# Side-chain changes at a nanobody interface with a SnoaL-like domain protein

The target was a SnoaL-like domain protein from Roseovarius.

Target sequence: MSDHDHLMDLFQRYEAALQSGDSGACAACYAEDAEYVASAMAPVRGRAAIRDLHDELFLVGVKKWSLHVRSITVSGWMAYSRQAVLSDGTGSDVMLVAVKGTDGVWLIQAEAEIPRR

Starting nanobody, numbered sequentially along the chain: EVQLLESGGGLVQPGGSLRLSCAASGFTFSRSFMSWVRQAPGKGPEWVSGISSTGSLIYYADSVKGRFTISRDNSKNTLYLQMNSLRAEDTAVYYCAKIAVSGLFLQIDYRGQGTLVTVSS

Predicted starting complex, target first:
Amino acid sequence: MSDHDHLMDLFQRYEAALQSGDSGACAACYAEDAEYVASAMAPVRGRAAIRDLHDELFLVGVKKWSLHVRSITVSGWMAYSRQAVLSDGTGSDVMLVAVKGTDGVWLIQAEAEIPRR
Amino acid sequence: EVQLLESGGGLVQPGGSLRLSCAASGFTFSRSFMSWVRQAPGKGPEWVSGISSTGSLIYYADSVKGRFTISRDNSKNTLYLQMNSLRAEDTAVYYCAKIAVSGLFLQIDYRGQGTLVTVSS
């Protein structure tokens, strides 16, 4: 299985976790020391804090999620992906960095919003 | 109609304290992330602090960490900012902001008219 195929599997698992409202499964897609950068808040650091953020996102009532992978670029143990993420009819463009650990497992290492226009 | 009304600003000496309040209406306050943003004279807006809908996640800008405390009372639809050890550089108009989720990100949806805090000797 190629690294591209493994990354698509990762992103599909993350989308499924979002759609099911499962914050633990969402966080499991992230590295333990991952960073989540939100434009209206300080960066969220670490898998546990990212899980708690997803709990809060689900509590505010966002339910319809979809991810649209626009590109994946793989360079050795690192990859970046431009995606669109939709929630309840609104969305954001994102830049996502994934890293392959020494165990061969790809996880999301960083995620940041790309501002529109 | 969303309304956010800040109060509690004023003139205070360096080292002093103030408590800001924001009365919210027109939306489900208990299901909304909230933040404080400030704008000093002649400068762009600066994010100060944020709080999740339940209060379980709280964040501060490095410039205020340890001196400011954000809190909320969902039974009163009110957001607070306790400001201690105030410095001249804290002088700004402070705005209460309602935060919306767009995709996976948090964005200012509405903000109030603000309350002026002046820290001067």

All structures and outcomes reported here were computed, and none was measured in an experiment.

## The face opposite target E56 and L59

The first candidate, R31W in the binder's CDR1, was computed to be unfavorable relative to the starting design. R31 had only grazed target L59 and V60, and with tryptophan there the complex could not be modelled reliably. The large indole may have been hard to accommodate at this edge, although no contacts were available to confirm that. The starting design remained the template, meaning the best design so far, on which each candidate was built and against which it was judged.

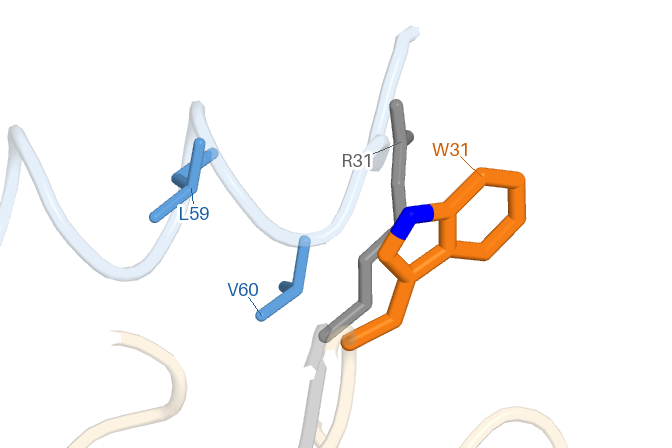
R31W beside target L59 and V60, with the old side chain in gray, the new one in orange and target residues in blue. Throughout, dashed lines are the polar contacts of just the one model drawn; the text goes by what most predictions agree on, which may be fewer bonds.

The paired CDR2 changes S53P and L57I were strongly favored by the calculation. S53 had hydrogen-bonded to target E56 through both backbone and side chain, whereas proline rested against target E56 and L59. Binder L57 had touched target D52, L53 and E56, while isoleucine lay against target M41 and L53. Binder R31 also gained a hydrogen bond to the backbone of target L59, and binder F33 reached target L57. Better nonpolar packing may have outweighed the lost bonds, but neither change could be credited alone. Both entered the template.

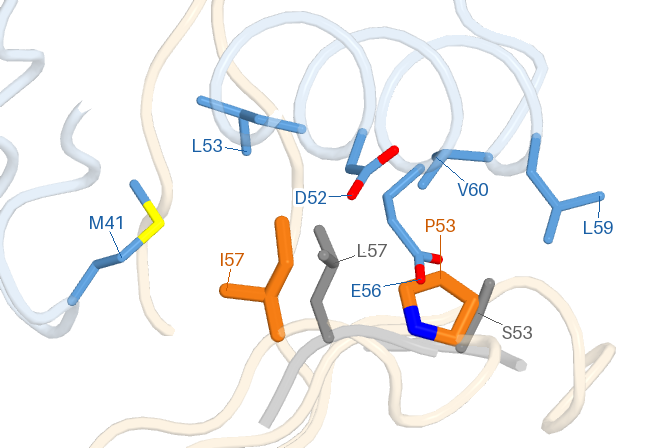
S53P and L57I with target M41, D52, L53, E56, L59 and V60.

Combining T54H in CDR2 with V101L in CDR3 was predicted to be damaging. Histidine kept the backbone hydrogen bond to target E56 but lost threonine's side-chain bond and packing there, leaning on target L59 instead. Leucine at 101 still touched target L57 but exchanged target V60 and V62 for W65. Either loss could have outweighed the contacts gained elsewhere in CDR3, and the template was kept.

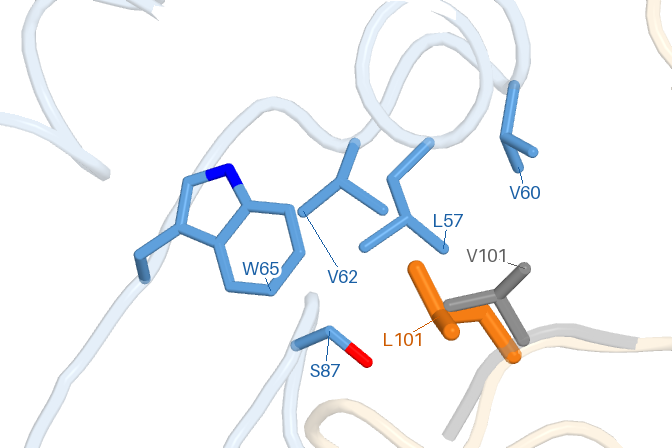
V101L among target L57, V60, V62, W65 and S87.

On its own, T54Y was computed to be strongly unfavorable and was not retained. Tyrosine packed against target E56 and L59 and preserved the backbone hydrogen bond, but like histidine it gave up the side-chain bond to E56. This suggested that threonine's short reach placed a hydroxyl where the carboxylate could use it, and that a ring's extra surface was a poor substitute.

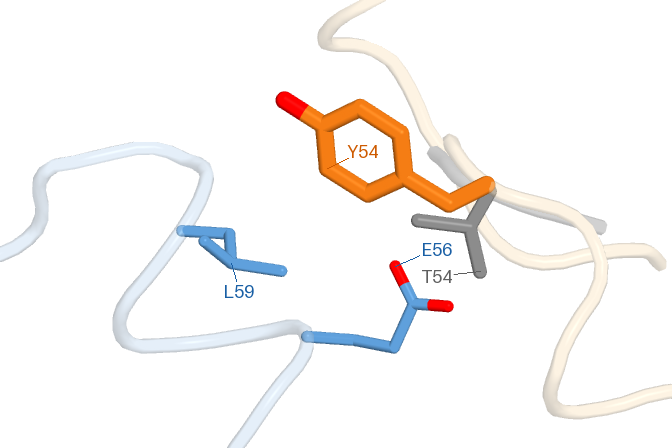
T54Y next to target E56 and L59.

## Around target A40 and E56

I99F, near the start of CDR3, was predicted to be advantageous. Isoleucine had made no lasting contact with the target, whereas phenylalanine reached target A40. Farther along the loop, the backbone of binder V101 gained a hydrogen bond to target S87, and that of binder G103 bonded to the backbone of target T90. The larger ring probably filled space beside the small alanine and may have helped seat the loop. F99 was carried forward.

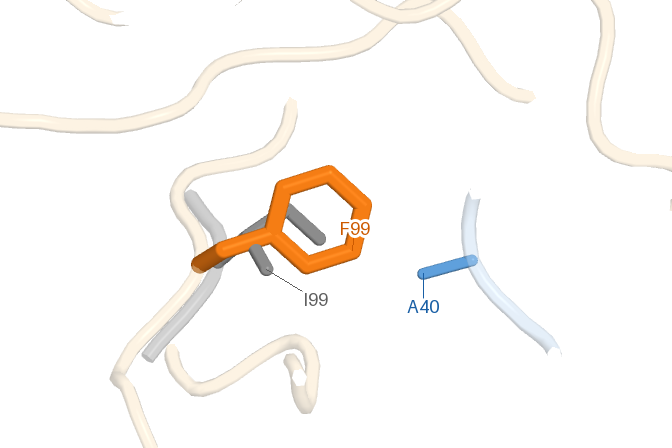
I99F beside target A40.

The calculation strongly disfavored F33M in CDR1 together with S52D in CDR2. In the template, F33 lay against target E56, L57 and V60, and S52 hydrogen-bonded to target E56. The candidate gave no dependable binding arrangement. An aspartate facing a glutamate would be expected to repel it, and methionine lacks phenylalanine's flat, rigid surface, but the two effects could not be separated. Both changes were dropped.

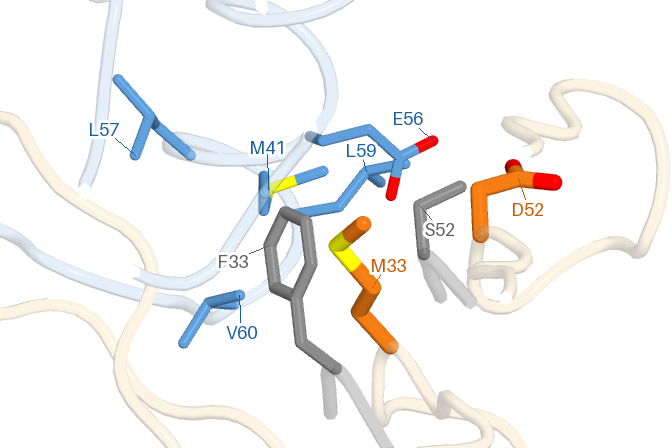
F33M and S52D with target M41, E56, L57, L59 and V60.

A candidate carrying S52N and F99Q was predicted to be severely damaging. Asparagine retained serine's hydrogen bond and packing with target E56, while glutamine replaced the ring's packing on target A40 with a bond to that residue's backbone. Despite some gains elsewhere, binder R31, F33 and P53 lost contacts along the target helix that carries E56. Removal of the ring or displacement of these neighbors by the larger asparagine could each have contributed. The template kept S52 and F99.

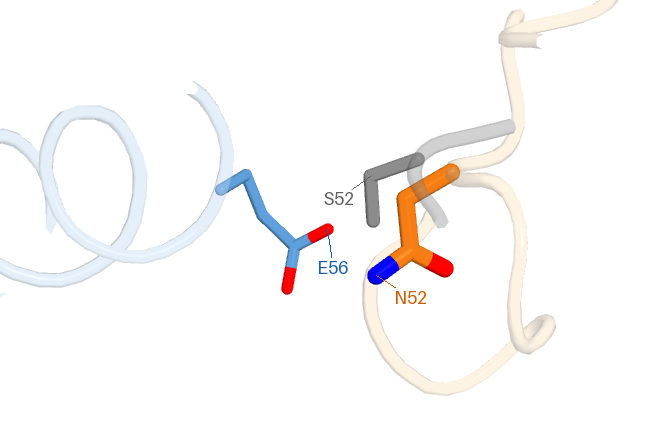
S52N facing target E56.

## The CDR3 tip and its neighboring loops

S102R in CDR3 was predicted to be tolerated, with no clear gain. Serine had only brushed target S87, T90, G91 and S92, and arginine came close to the like charge of target R116. Nearby, binder L104 traded packing on target Y36 for target L18. The site appeared open enough to hold a long, charged side chain without a net penalty, but the template did not change.

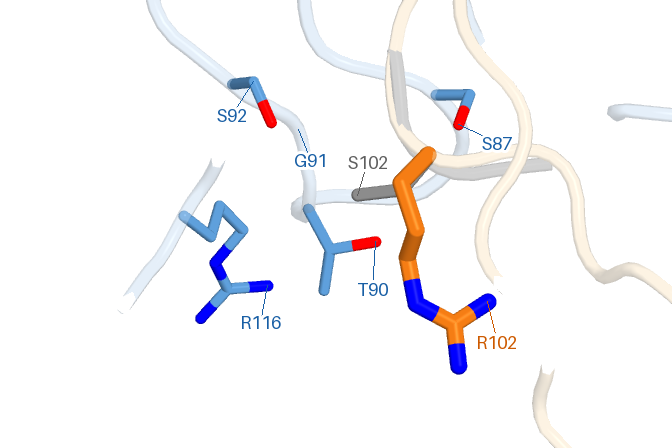
S102R near target S87, T90, G91, S92 and R116.

S102G and L104G together were computed to be highly unfavorable and were discarded. Position 102 made only glancing contact before and after. L104, however, had nestled among target Y14, Y36, W65 and V85, with its backbone bonded to Y36, and glycine kept none of these contacts. Binder V101, G103 and F105 lost contacts too. Emptying this largely aromatic pocket was the likeliest cause, although the added glycines could also have made the loop too flexible.

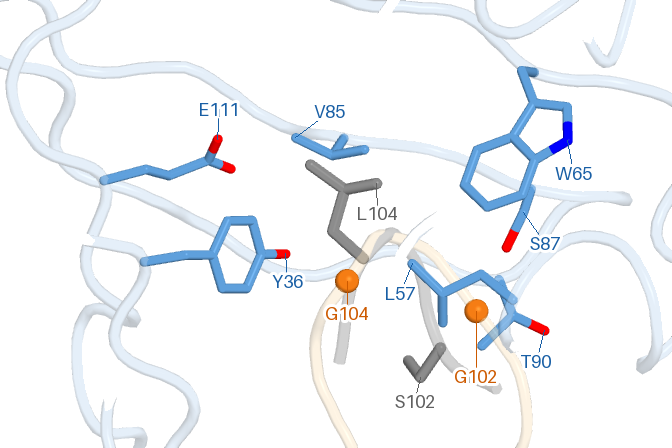
S102G and L104G with target Y36, L57, W65, V85, S87, T90 and E111.

The calculation was indifferent to S32A in CDR1. Neither serine nor alanine engaged the target consistently, so removing the hydroxyl presumably cost nothing at the interface. The template retained serine.

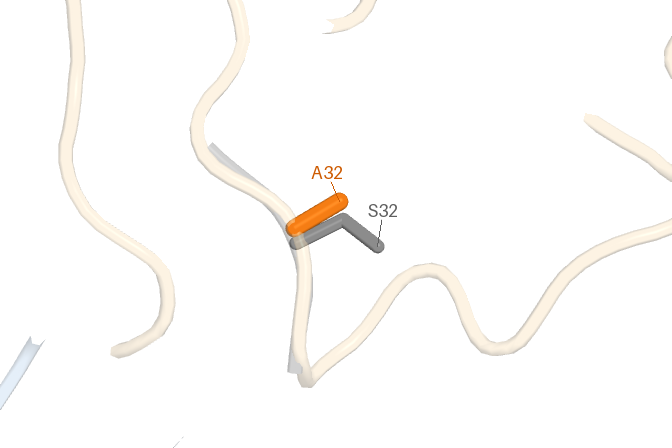
S32A, with no target residue close enough to be drawn.

F105I in CDR3 was predicted to be tolerated, leaving the template as it was. Phenylalanine had covered target Y36, A38, V94 and E113. Isoleucine kept V94 and E113 and met target S39 and S92 in place of the others. The loop's backbone gained hydrogen bonds to target S92 while losing others to target S87 and T90. These exchanges appeared to balance, suggesting that a branched hydrophobic side chain could stand in for the ring.

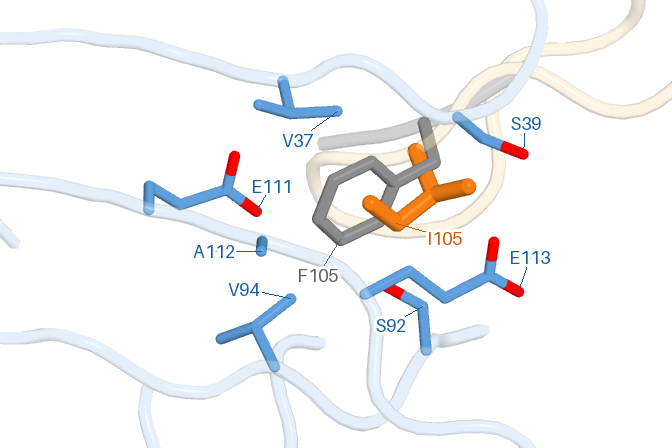
F105I among target V37, S39, S92, V94, E111, A112 and E113.

The single change F33K was strongly disfavored by the calculation and was not kept. Phenylalanine had packed against target E56, L57 and V60, and with lysine no reliable complex emerged. Although lysine could in principle pair with E56, the result suggested that this part of the helix needed a broad nonpolar partner more than an opposite charge.

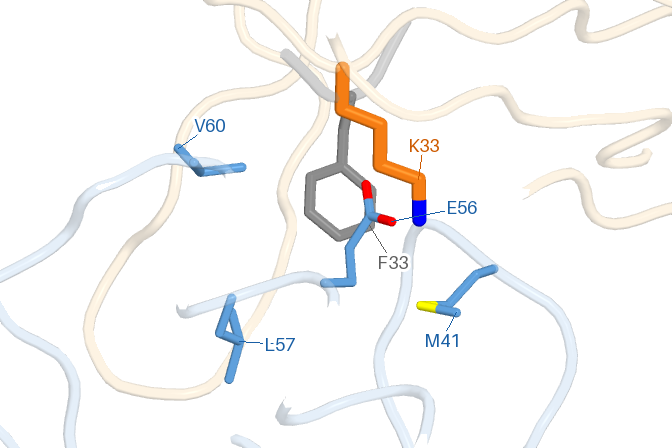
F33K with target M41, E56, L57 and V60.

For S102T, the computed effect was neutral. Where serine had made only light contact, threonine packed against target T90 and G91 and formed a backbone hydrogen bond to target S92. Binder L104 gained contacts with target L18 and S92 but lost its packing on target Y36. Closer contact at 102 thus brought no net benefit, and the change was not adopted.

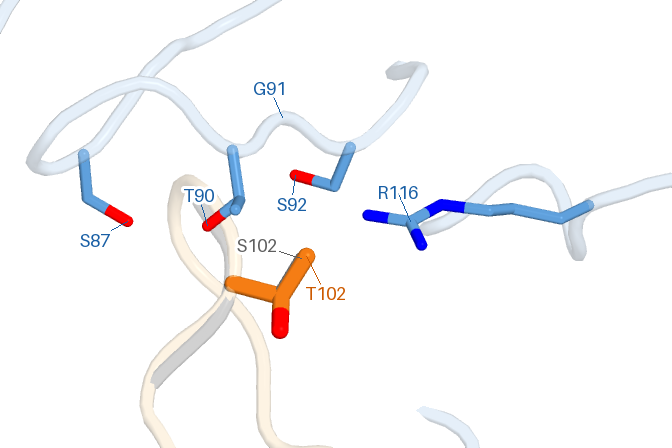
S102T beside target S87, T90, G91, S92 and R116.

In CDR2, S56Y was predicted to be tolerated without improving on the template. Serine's hydrogen bond to target E56 gave way to a hydrogen bond and packing with target D52, about one helical turn away. The longer side chain seemed to exchange one acidic partner for another at little cost. Binder S56 stayed in place.

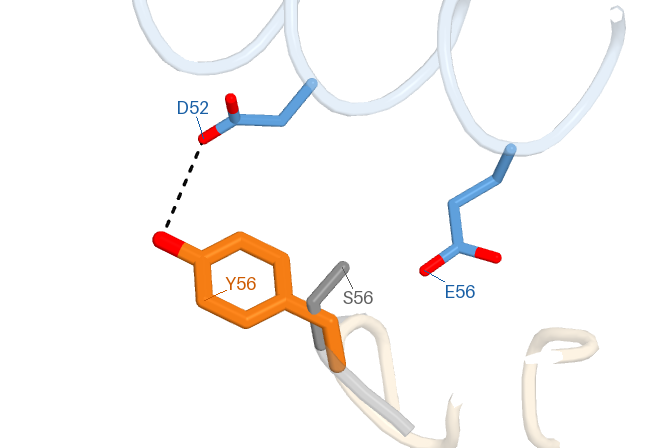
S56Y facing target D52 and E56.

P53S combined with S102R was computed to be favorable. Proline had simply rested on target E56, and the restored serine hydrogen-bonded to it through both backbone and side chain. Arginine at 102, like serine before it, only skimmed target S87, T90, G91 and S92. Binder W47, Y59 and G103 gained contacts with target A42, V44 and T90, respectively, while binder R31 and F33 lost some packing on the helix.

Because S102R alone had been neutral on the same template, the gain probably came from the serine at 53 or from the combination. Both changes passed into the template, which already held I57 and F99.

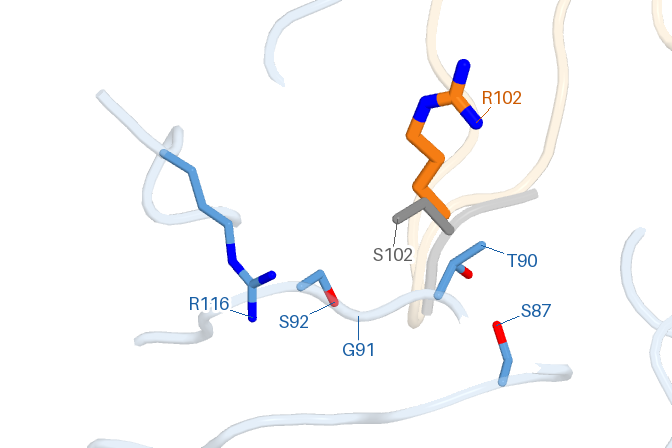
S102R with target S87, T90, G91, S92 and R116.

## The CDR3 pocket and the CDR1 edge

G103Y in CDR3 was predicted to be severely damaging. Glycine's backbone had hydrogen-bonded to target S87 and T90. Tyrosine lost those bonds, though it packed against target W65, V85, T90, G91 and S92 and bonded to the G91 backbone. Contacts also shifted in CDR2, where binder S53 lost its side-chain bond to target E56. The bulky residue may have distorted a turn suited to glycine and altered how the whole binder sat. G103 was retained.

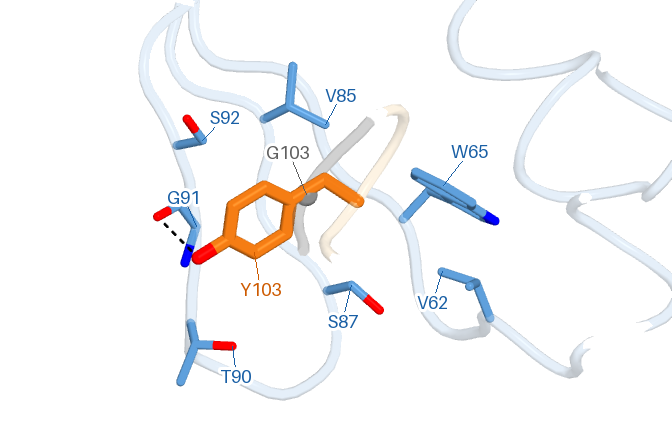
G103Y among target V62, W65, V85, S87, T90, G91 and S92.

The calculation strongly disfavored the CDR3 pair L104Y and L106M. Tyrosine kept leucine's packing on target W65, V85 and E111 and added hydrogen bonds to target Y14, H54 and E111. Methionine at 106 still touched target L57 but exchanged target M41 for E56. Both positions lost their backbone bonds to target Y36, and binder V101 lost target L57 and V62. The new polar contacts may not have repaid the cost of burying a hydroxyl and shifting the loop, but neither change was tested alone. Neither was carried forward.

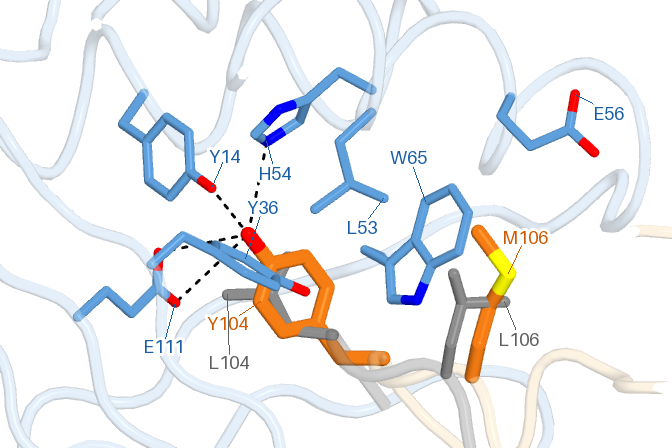
L104Y and L106M with target Y14, Y36, L53, H54, E56, W65 and E111.

R31K in CDR1 with Q107R in CDR3 was computed to be neither favorable nor unfavorable. Lysine lost arginine's hydrogen bond to the backbone of target L59, while arginine at 107 turned glutamine's hydrogen bond with target E113 into a salt bridge. The effects may have cancelled, or both may have been small. The template was unchanged.

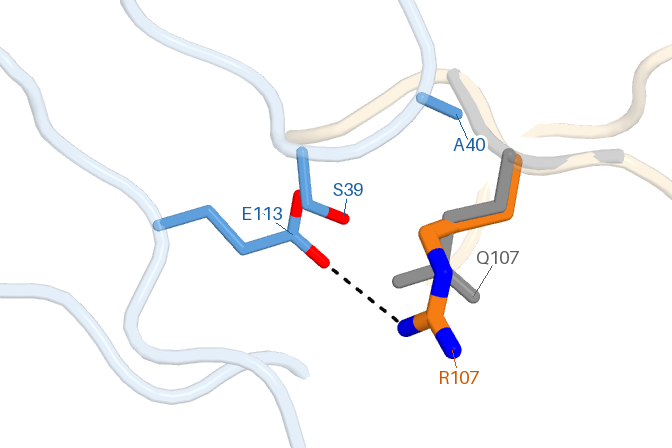
Q107R near target S39, A40 and E113.

R31L was predicted to be tolerated, though it did not displace the template. Leucine gave up the hydrogen bond to the backbone of target L59 and made only slight contact with target L59 and V60. That bond therefore appeared dispensable, and the earlier result with tryptophan more likely reflected bulk or shape than loss of charge.

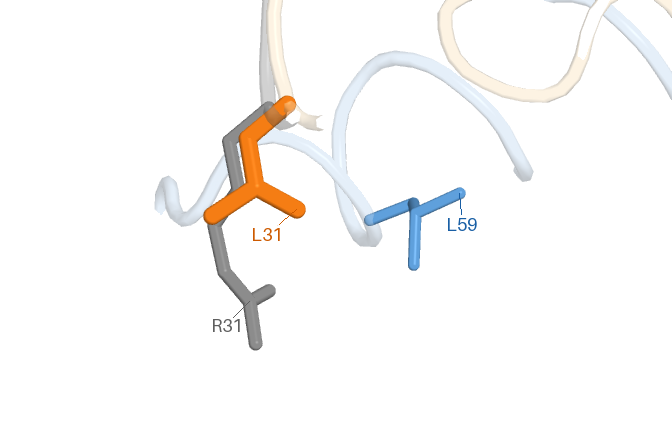
R31L beside target L59.

## The interface as a whole

The best design came from the candidate that combined P53S and S102R. It differed from the starting nanobody by L57I, I99F and S102R, was strongly favored over it by the calculation, and had a confidently predicted interface.

Final sequence: EVQLLESGGGLVQPGGSLRLSCAASGFTFSRSFMSWVRQAPGKGPEWVSGISSTGSIIYYADSVKGRFTISRDNSKNTLYLQMNSLRAEDTAVYYCAKFAVRGLFLQIDYRGQGTLVTVSS

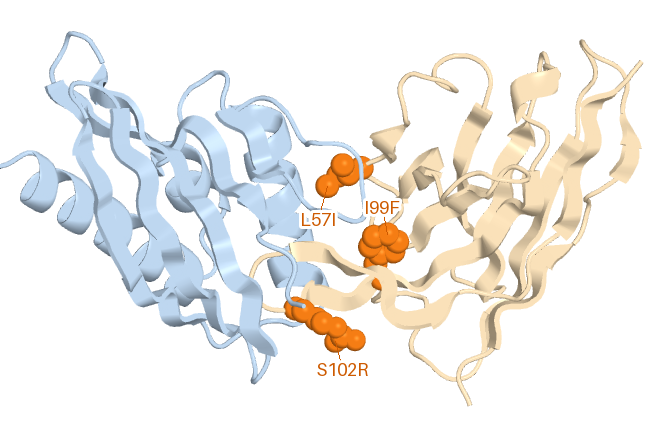
The whole final complex, with the target in pale blue, the binder in pale orange and the side chains that differ from the start as orange spheres.

The predictions favored a binder anchored by a largely hydrophobic CDR3. Leucine at 104 sat against target W65, V85 and E111, with V101 and L106 meeting target L57. Phenylalanine at 99 reached target A40, and either phenylalanine or isoleucine at 105 covered target V94 and E113. Glycine at 103 was preferred to tyrosine, in a loop whose backbone bonded to target Y36, S87, T90 and S92. Glutamine at 107 supplied a polar partner for target E113.

Along the target helix, the predictions favored phenylalanine at binder position 33 and small hydroxyl-bearing residues at 52 to 54, near target E56. Binder I57 lay against target D52, although its benefit was never isolated, and binder W47 and Y59 covered the region around target M41. Binder positions 31, 32, 56 and 102 accepted some variation.

The calculation disfavored lysine at binder position 33, tryptophan at 31 and tyrosine at 54 or 103. It also disfavored the paired changes that replaced binder S52 or put glycine or tyrosine at 104. Extra contacts alone were a poor guide, since several larger side chains touched more of the target yet fared worse as existing hydrogen bonds were lost.